Binder design study questions: an antibody Fv against a DUF3263 domain-containing protein

Target, a DUF3263 domain-containing protein from Nocardiaceae: MTRTPFPAASRSTTPGAAPLATDPTDPSETDLAMVAFLRRWYVYGGGRAEDILVEFGLAPLEFFGRVKVSLENGVRVTDRALVEPMLAVCRKRLWLGQ

Starting antibody Fv, heavy chain (HC) and light chain (LC), each numbered sequentially along its own chain: VH: QVQLQQSGAELVKPGASVKLSCTPSGFSLTADYFQWVKQRPEQGLEWIGRIWPDFDFAKYDPKFQGKATITADTSSNTAYLQLSSLTSEDTAVYYCASRIPRSGGGGFSMYWGQGTTVTVSS VL: DIEMTQSPSSLGVSVGEKVTMSCKSSQNLSVNGLGKYRLAWYQQKPGQSPKLLIYWGSTRASGVPDRFTGTGSGTDFTLTISSVKAEDLAVYYCQQYTYSTSTFGAGTKLELK

The two are predicted to dock like this:
Amino acid sequence: MTRTPFPAASRSTTPGAAPLATDPTDPSETDLAMVAFLRRWYVYGGGRAEDILVEFGLAPLEFFGRVKVSLENGVRVTDRALVEPMLAVCRKRLWLGQ
Amino acid sequence: QVQLQQSGAELVKPGASVKLSCTPSGFSLTADYFQWVKQRPEQGLEWIGRIWPDFDFAKYDPKFQGKATITADTSSNTAYLQLSSLTSEDTAVYYCASRIPRSGGGGFSMYWGQGTTVTVSS
Amino acid sequence: DIEMTQSPSSLGVSVGEKVTMSCKSSQNLSVNGLGKYRLAWYQQKPGQSPKLLIYWGSTRASGVPDRFTGTGSGTDFTLTISSVKAEDLAVYYCQQYTYSTSTFGAGTKLELK
Repeated sequence: MTRTPFPAASRSTTPGAAPLATDPTDPSETDLAMVAFLRRWYVYGGGRAEDILVEFGLAPLEFFGRVKVSLENGVRVTDRALVEPMLAVCRKRLWLGQ
Repeated sequence: QVQLQQSGAELVKPGASVKLSCTPSGFSLTADYFQWVKQRPEQGLEWIGRIWPDFDFAKYDPKFQGKATITADTSSNTAYLQLSSLTSEDTAVYYCASRIPRSGGGGFSMYWGQGTTVTVSS
Repeated sequence: DIEMTQSPSSLGVSVGEKVTMSCKSSQNLSVNGLGKYRLAWYQQKPGQSPKLLIYWGSTRASGVPDRFTGTGSGTDFTLTISSVKAEDLAVYYCQQYTYSTSTFGAGTKLELK
């Protein structure tokens, strides 16, 4: 089973072609790392503020706001069933302000 | 026990391509990202690139653009490095390494494969 | 891209000696205001894969002895071994690992006198 590529990276590629492009429409690698962090921690409530600060240099409101936008803009997590549970965690953390 | 198993040594001719593999045991390829590192004989470490398997997204050092292709297959739990248009400059040991966040938070571990020797000989 | 400069290229030491080695980045590696930097140190013994010693600039990886200390800030970083043991003879690499690209320094080889 082949993985579904990122929306911007799903373009057809020429044989022997350049590596995957860093297209201006691609999410930043930092944003991908933030989604990966939430994927790991969403079952536990999204992760500790201290860990988010050390890993990304962000307060929780900025972190969950950015991850929510990434998920809403259709970042293609291989397991699509995880998208709504992750969004639910973002909404809860944003509502709590923590 | 957590390990990264790399494919065996390769003896290849100039102009050919080679595809190296890296398979975790004791953890999932999707735990975090994988990186590939080159080390020429008696020389230092050179970062080739990294892949986030969950997003099929790879990033490369500019000097490996067009030389290296990093992929991952989550169904076989294996990451790959393909090297094209091989020259003597590609003779090296190639390592894969995976970052694994600590389960309780507050840090990470870095696991390295044993390395795969590629020898490009005419 | 971010250049990483290590010095010296090699060091001769005696067991029990305190040693320091330098790593300089062409760009600031700060993560946040808590003194964390996207800078790691690796040890590589002959014939072996690299082993992570230090990450975030000063955090020891699990199982790394406390004689290994990472210090520094911004662009200037130091690895210190407080009392060298024979098992510490290796090449030491620094690595910047920002979410853009990554770069290793050229290494510092630690040799027994």

Every structure and every outcome below is computed by a structure prediction model, and none has been checked by experiment.

Q: The first candidate makes one swap in the starting Fv, LC T101P, in CDR-L3. Does trading a small polar residue for a rigid one change the ranking?

A: It ranks about the same, so the starting Fv remains the parent sequence. Neither T101 nor P101 holds a steady contact with the target. The pose does shift: LC Y99 loses its packing on the target's A33 and F56 and its H-bond to E55, while LC N32 gains an H-bond to the backbone of V54. Those losses look larger than the gain, so the contacts alone do not explain the level result.

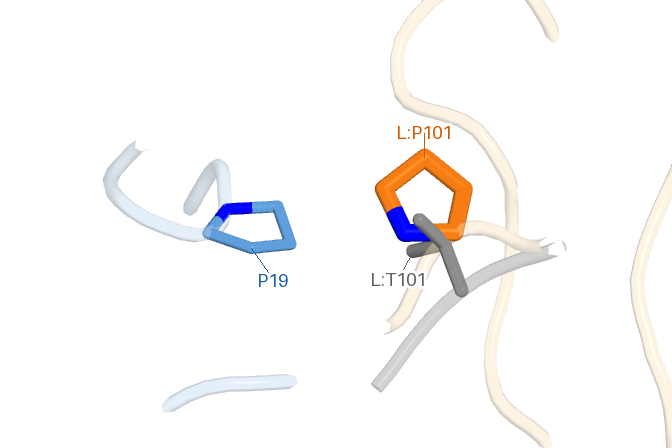
LC T101P in close-up, with the old side chain gray, the new one orange and the target's P19 blue, and the old binder laid onto the new pose. In every panel, a dashed line is a polar contact in that particular model; a bond that most other predictions lack is treated as absent in the text.

Q: LC Y99 is also in CDR-L3. What happens with Y99F, which removes only the hydroxyl group?

A: This candidate ranks level with the parent sequence, which is kept. Y99 packs on the target's E29, T30, A33 and F56 and H-bonds to E55. F99 cannot make that H-bond and no longer packs on E29, but it still covers T30, A33 and F56. A likely reading is that the aromatic ring matters more here than the hydroxyl.

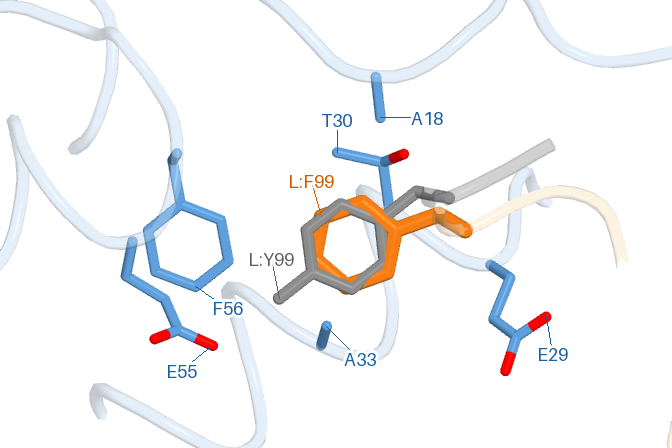
LC Y99F beside the target's A18, E29, T30, A33, E55 and F56.

Q: In CDR-H1, HC A31S adds a small hydroxyl at the edge of the interface. Is binding predicted to change?

A: Yes, the swap is predicted to improve binding, and HC A31S is carried into the parent sequence. The residue's own contacts do not show why, since A31 and S31 both just graze the target's R40. The visible gain is elsewhere, where HC K59 now forms a salt bridge with E29. Opposite charges make that a plausible source of the improvement, but how a serine at 31 would bring it about is unclear.

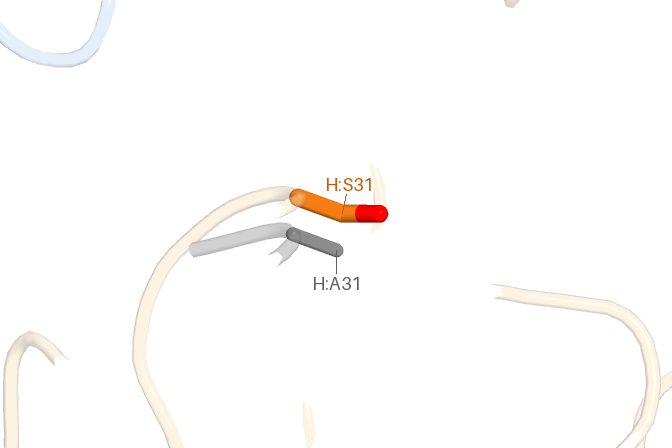
HC A31S in close-up, where no target residue is close enough to be drawn.

Q: HC R99 sits in CDR-H3. How does R99W fare, with a large aromatic side chain in place of a positive charge?

A: It ranks far worse, and the parent sequence stands. In the parent, R99 forms a salt bridge with the target's E55. With W99 the model cannot settle on a trustworthy pose, so there are no new contacts to compare. Tryptophan carries no charge to pair with E55, which probably accounts for at least part of the fall.

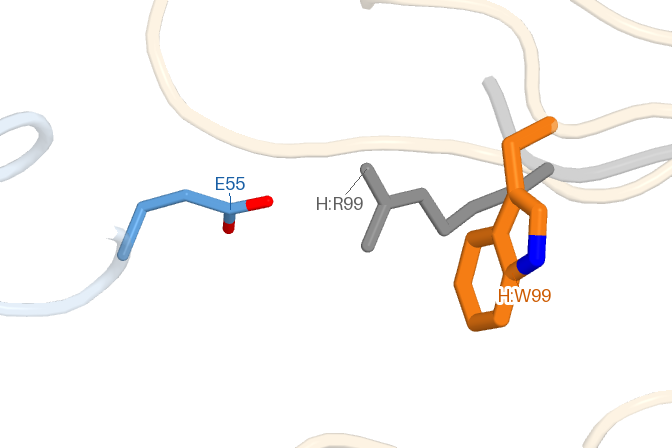
HC R99W and the target's E55.

Q: The same position is tried again with HC R99E, which reverses the charge. What is the result?

A: Binding is again predicted to be strongly impaired, and the swap is dropped. The salt bridge to the target's E55 cannot form, and once more the modelled pose is too uncertain to read. Two negative side chains would be expected to repel each other, so glutamate suits this spot poorly.

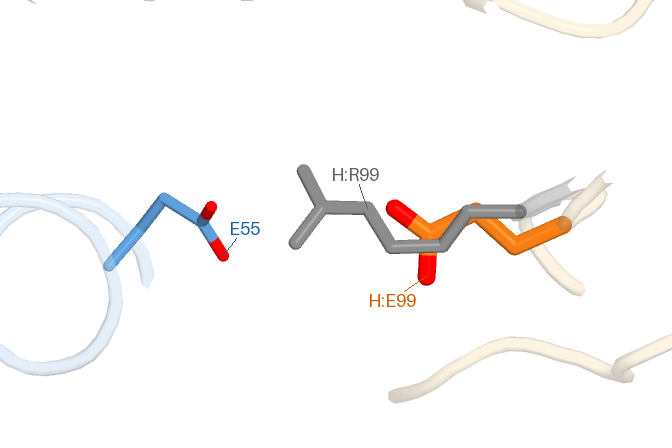
HC R99E and the target's E55, with the variant laid onto the earlier design's pose.

Q: HC R50K, in CDR-H2, keeps the positive charge but changes the side chain that carries it. Is charge enough?

A: Apparently not, as this candidate ranks worse and the parent sequence keeps R50. R50 forms a salt bridge with the target's E29, whereas K50 has no steady contact at all. HC W52 also loses its H-bond to E29 and its packing on A36, and LC Y99 loses its H-bond to E55. The one gain is HC S31 packing on R40. Lysine has the right charge but a differently shaped end group, which may be why it fails to replace arginine here.

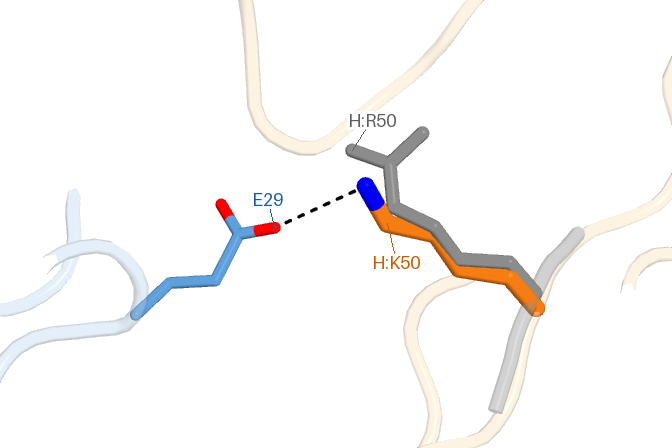
HC R50K and the target's E29, with the old binder laid onto the new pose.

Q: Also in CDR-H2, HC D56R turns a negative side chain into a long positive one. Does the reversal matter?

A: Hardly, since it ranks about the same, and D56 stays in the parent sequence. D56 has no steady contact to lose at this stage, while R56 reaches the target's M1. Around it, HC R50 now packs on E29 and HC F55 on R76, but HC D54 no longer packs on R39. These small changes may simply offset one another.

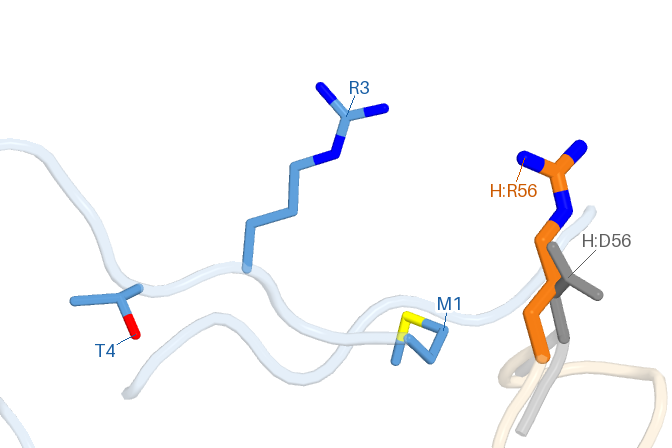
HC D56R with the target's M1, R3 and T4.

Q: HC G105 lies in the glycine-rich stretch of CDR-H3. What does G105I do, adding a bulky greasy side chain?

A: It ranks worse, so the glycine is retained. G105 only brushes the target's W41, R48 and D51, and I105 brushes R48 alone. LC N32 picks up an H-bond to the backbone of G57, but that does not rescue the candidate. The added bulk may be hard to fit at this point in the loop.

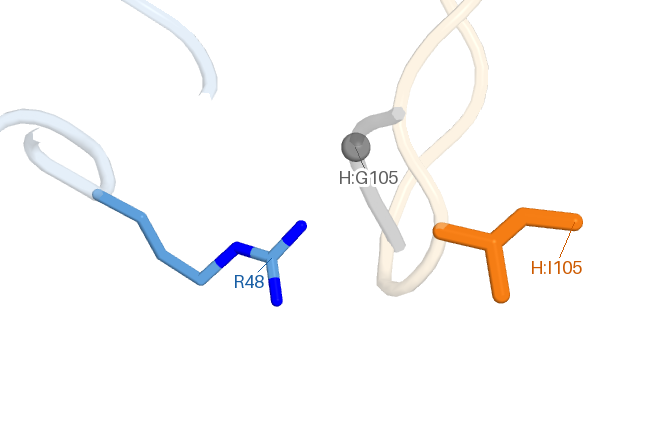
HC G105I and the target's R48, with the old binder laid onto the new pose.

Q: Would a much smaller, polar side chain do at that position, as in HC G105S?

A: No, this swap too is predicted to impair binding, and the parent sequence is unchanged. S105 still lightly touches the target's R48 and D51 but loses W41. Farther away, HC K59 stops packing on E29 and LC V31 stops packing on V54. Since a small polar residue and a large greasy one both rank worse, the position may favor having no side chain at all.

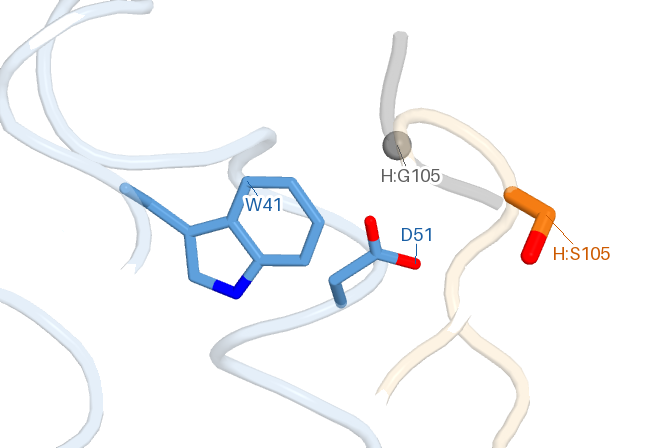
HC G105S with the target's W41 and D51.

Q: Back in CDR-L3, LC Y99K replaces the aromatic ring with a flexible, charged chain. How does it compare with the parent sequence?

A: It ranks far worse and is not kept. Y99's packing on the target's E29, T30, A33 and F56 and its H-bond to E55 all vanish, and K99 finds no steady contact. HC W52 loses its H-bond to E29 as well, while HC F55 gains packing on R76. A charged lysine is a poor stand-in for an aromatic ring against A33 and F56, even with acidic residues nearby.

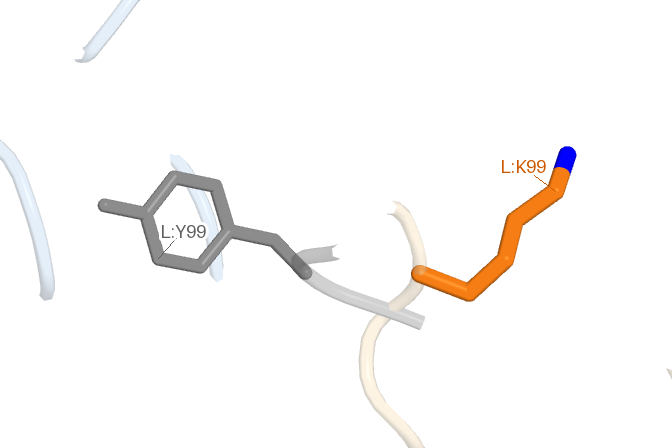
LC Y99K with the old binder laid onto the new pose, where no target residue is close enough to be drawn.

Q: In CDR-H2, HC F57M exchanges an aromatic side chain for a flexible hydrophobic one. Is the exchange tolerated?

A: Not well: the candidate ranks worse, and F57 remains. F57 packs on the target's E29 and L32, and M57 keeps only L32. HC W52 loses both its H-bond to E29 and its packing there, and HC P101 loses a backbone H-bond to R40. New contacts to R40 appear, a backbone H-bond from HC S31 and a salt bridge from HC D32, yet they do not make up the difference. Hydrophobicity alone seems insufficient, and the flat ring may be what methionine lacks.

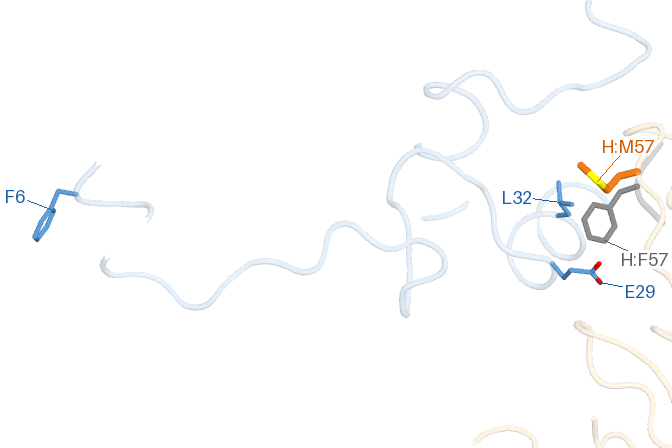
HC F57M with the target's F6, E29 and L32.

Q: The same kind of exchange is made on the light chain with LC Y99M. Does a hydrophobic chain hold the place of the tyrosine?

A: Only in part. It ranks worse, though not as badly as lysine did, and Y99 stays in the parent sequence. Of the tyrosine's contacts, M99 keeps just the packing on the target's A33. Phenylalanine held its rank here without the hydroxyl, so the loss with methionine again points to the aromatic ring.

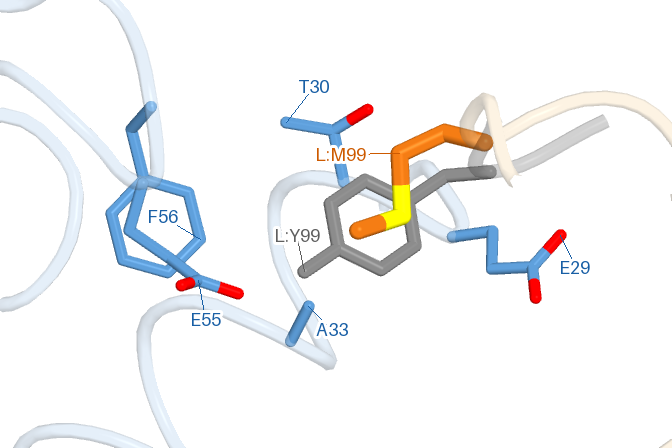
LC Y99M with the target's E29, T30, A33, E55 and F56.

Q: HC F55V, in CDR-H2, shrinks a large aromatic residue to a compact hydrophobic one. What follows?

A: It ranks better, and HC F55V joins A31S in the parent sequence. F55 packs on the target's L32, V35, A36 and V77, and V55 keeps L32 and V35. Nearby, HC P53 gains a backbone H-bond to T78 and HC D56 a salt bridge with R76. Against that, HC W52 no longer packs on E29 and HC P101 loses its backbone H-bond to R40. Perhaps the smaller side chain preserves enough greasy contact while letting its neighbors come into play.

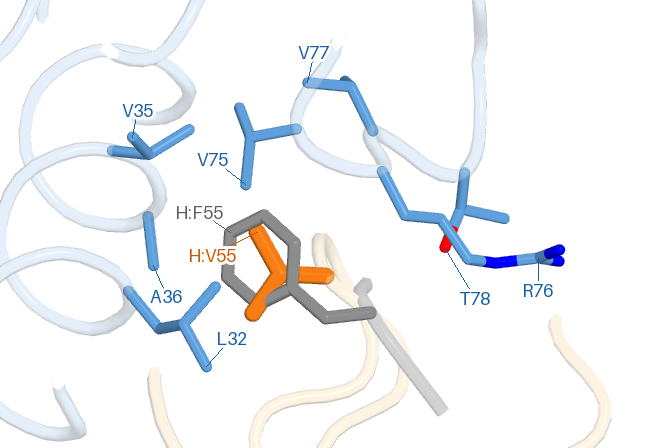
HC F55V with the target's L32, V35, A36, V75, R76, V77 and T78.

Q: HC K59, at the far end of CDR-H2, now becomes leucine in K59L. What does losing its charge do?

A: Binding is predicted to be impaired, and the lysine is kept. K59 both packs on and forms a salt bridge with the target's E29, while L59 can only pack. HC R50 loses its own salt bridge with E29 too. An uncharged side chain cannot pair with the glutamate, which fits the lower rank.

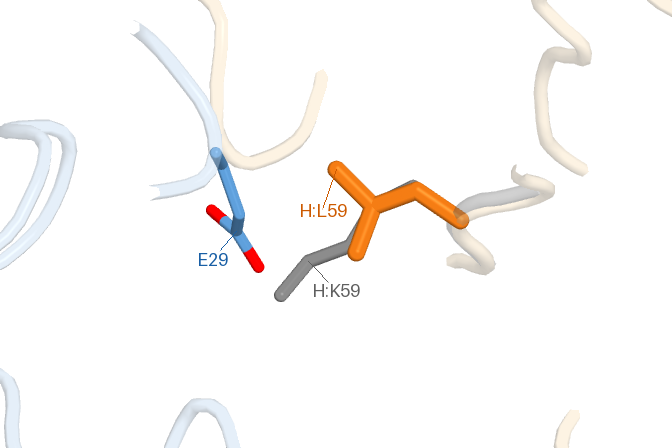
HC K59L and the target's E29, with the old binder laid onto the new pose.

Q: HC R99 is revisited with R99N, a smaller side chain that is polar but neutral. Is polarity enough?

A: The prediction says no, and by a wide margin: this candidate ranks far worse and is set aside. N99 has no steady contact where R99 had its salt bridge with the target's E55. HC R50 loses its salt bridge with E29, and a new H-bond from LC Y99 to the backbone of E55 does not compensate. Tryptophan, glutamate and asparagine all lack a positive charge, and all three fall far behind.

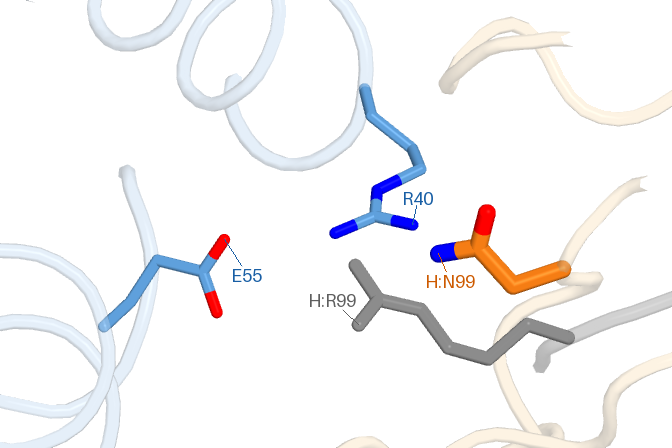
HC R99N with the target's R40 and E55.

Q: HC D54, in CDR-H2, forms a salt bridge with the target's R39. What happens when D54A takes that charge away?

A: The candidate ranks better, and HC D54A enters the parent sequence. The salt bridge goes, but A54 still packs on R39 and adds packing on A36. The H-bonds to T78 persist because they come from the binder's backbone, not the side chain. HC T30 gains an H-bond to R39, HC V55 packs on A36, and HC T74 packs on T78. A small nonpolar residue plausibly suits A36, and the wider set of contacts may repay the lost charge pair.

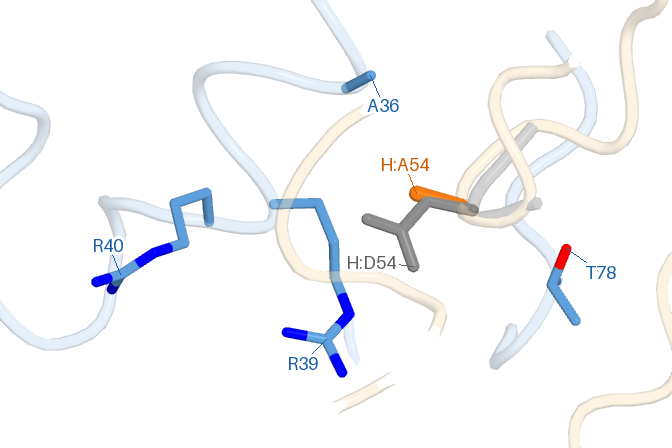
HC D54A with the target's A36, R39, R40 and T78.

Q: The last candidate swaps LC R38Y, in CDR-L1. Can a neutral aromatic side chain replace the arginine?

A: It can without a change in rank, so the parent sequence stays as it is. R38 and Y38 both H-bond to the backbone of the target's E55, which may be why they rank alike. Y38 adds packing on G16, while HC T30 loses its H-bond to R39 and HC P101 its packing on W41.

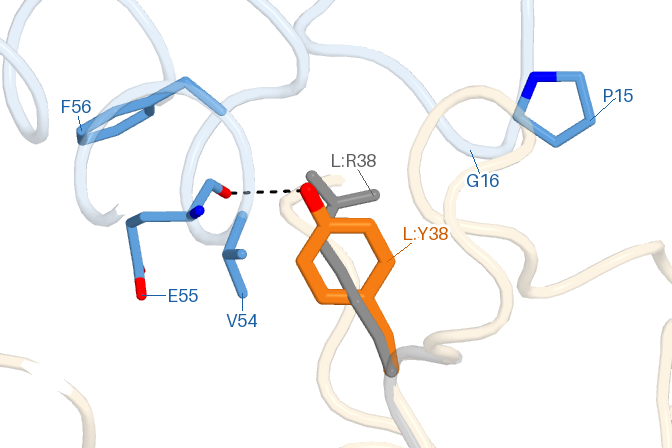
LC R38Y with the target's P15, G16, V54, E55 and F56, and the old binder laid onto the new pose.

The best candidate overall is therefore the starting Fv with three swaps, HC A31S, F55V and D54A. It ranks far better than the start, and each swap ranked better when it was added.

Final Fv, HC and LC: VH: QVQLQQSGAELVKPGASVKLSCTPSGFSLTSDYFQWVKQRPEQGLEWIGRIWPAVDFAKYDPKFQGKATITADTSSNTAYLQLSSLTSEDTAVYYCASRIPRSGGGGFSMYWGQGTTVTVSS VL: DIEMTQSPSSLGVSVGEKVTMSCKSSQNLSVNGLGKYRLAWYQQKPGQSPKLLIYWGSTRASGVPDRFTGTGSGTDFTLTISSVKAEDLAVYYCQQYTYSTSTFGAGTKLELK

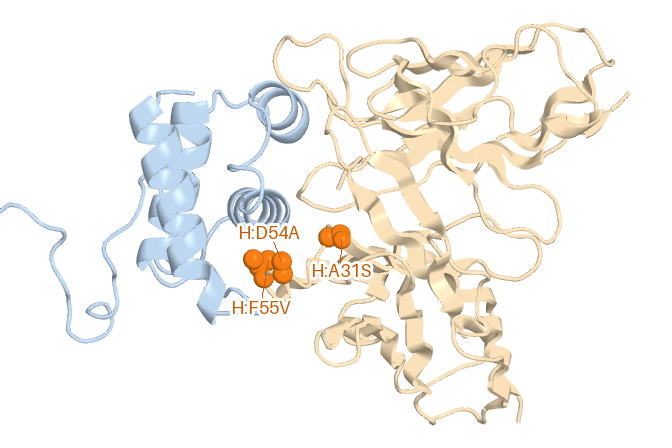
The whole final complex, with the target pale blue, the binder pale orange and the side chains that differ from the start as orange spheres.

What does this target want from a binder? The predictions favor charge pairing at its two acidic spots. Facing E55, HC 99 should stay arginine: every replacement tried ranks far worse, though lysine was not among them. Facing E29, HC K59 should keep its positive charge. HC R50 is also better left alone, since even lysine ranks worse, although in the final model it is K59, not R50, that pairs with E29.

The greasy surface between these spots calls for side chains chosen by position. LC 99 favors an aromatic residue, with tyrosine and phenylalanine about equal, methionine worse and lysine far worse. HC 57 favors phenylalanine over methionine. HC 55 ranks better with compact valine than with phenylalanine, so larger is not always better. At HC 54, alanine beats aspartate despite the lost salt bridge, while the backbone there holds T78.

Other positions are more forgiving or less clear. HC 105 favors glycine, and both side chains tried there rank worse. LC 101 accepts proline, and LC 38 accepts tyrosine. HC 56 accepted arginine before its aspartate gained a salt bridge with R76, so that swap may behave differently now. Serine at HC 31 is favored, but its contacts do not say why. Above all, the predictions advise against removing the positive charge opposite E55 or putting a charged chain in place of the aromatic ring at LC 99.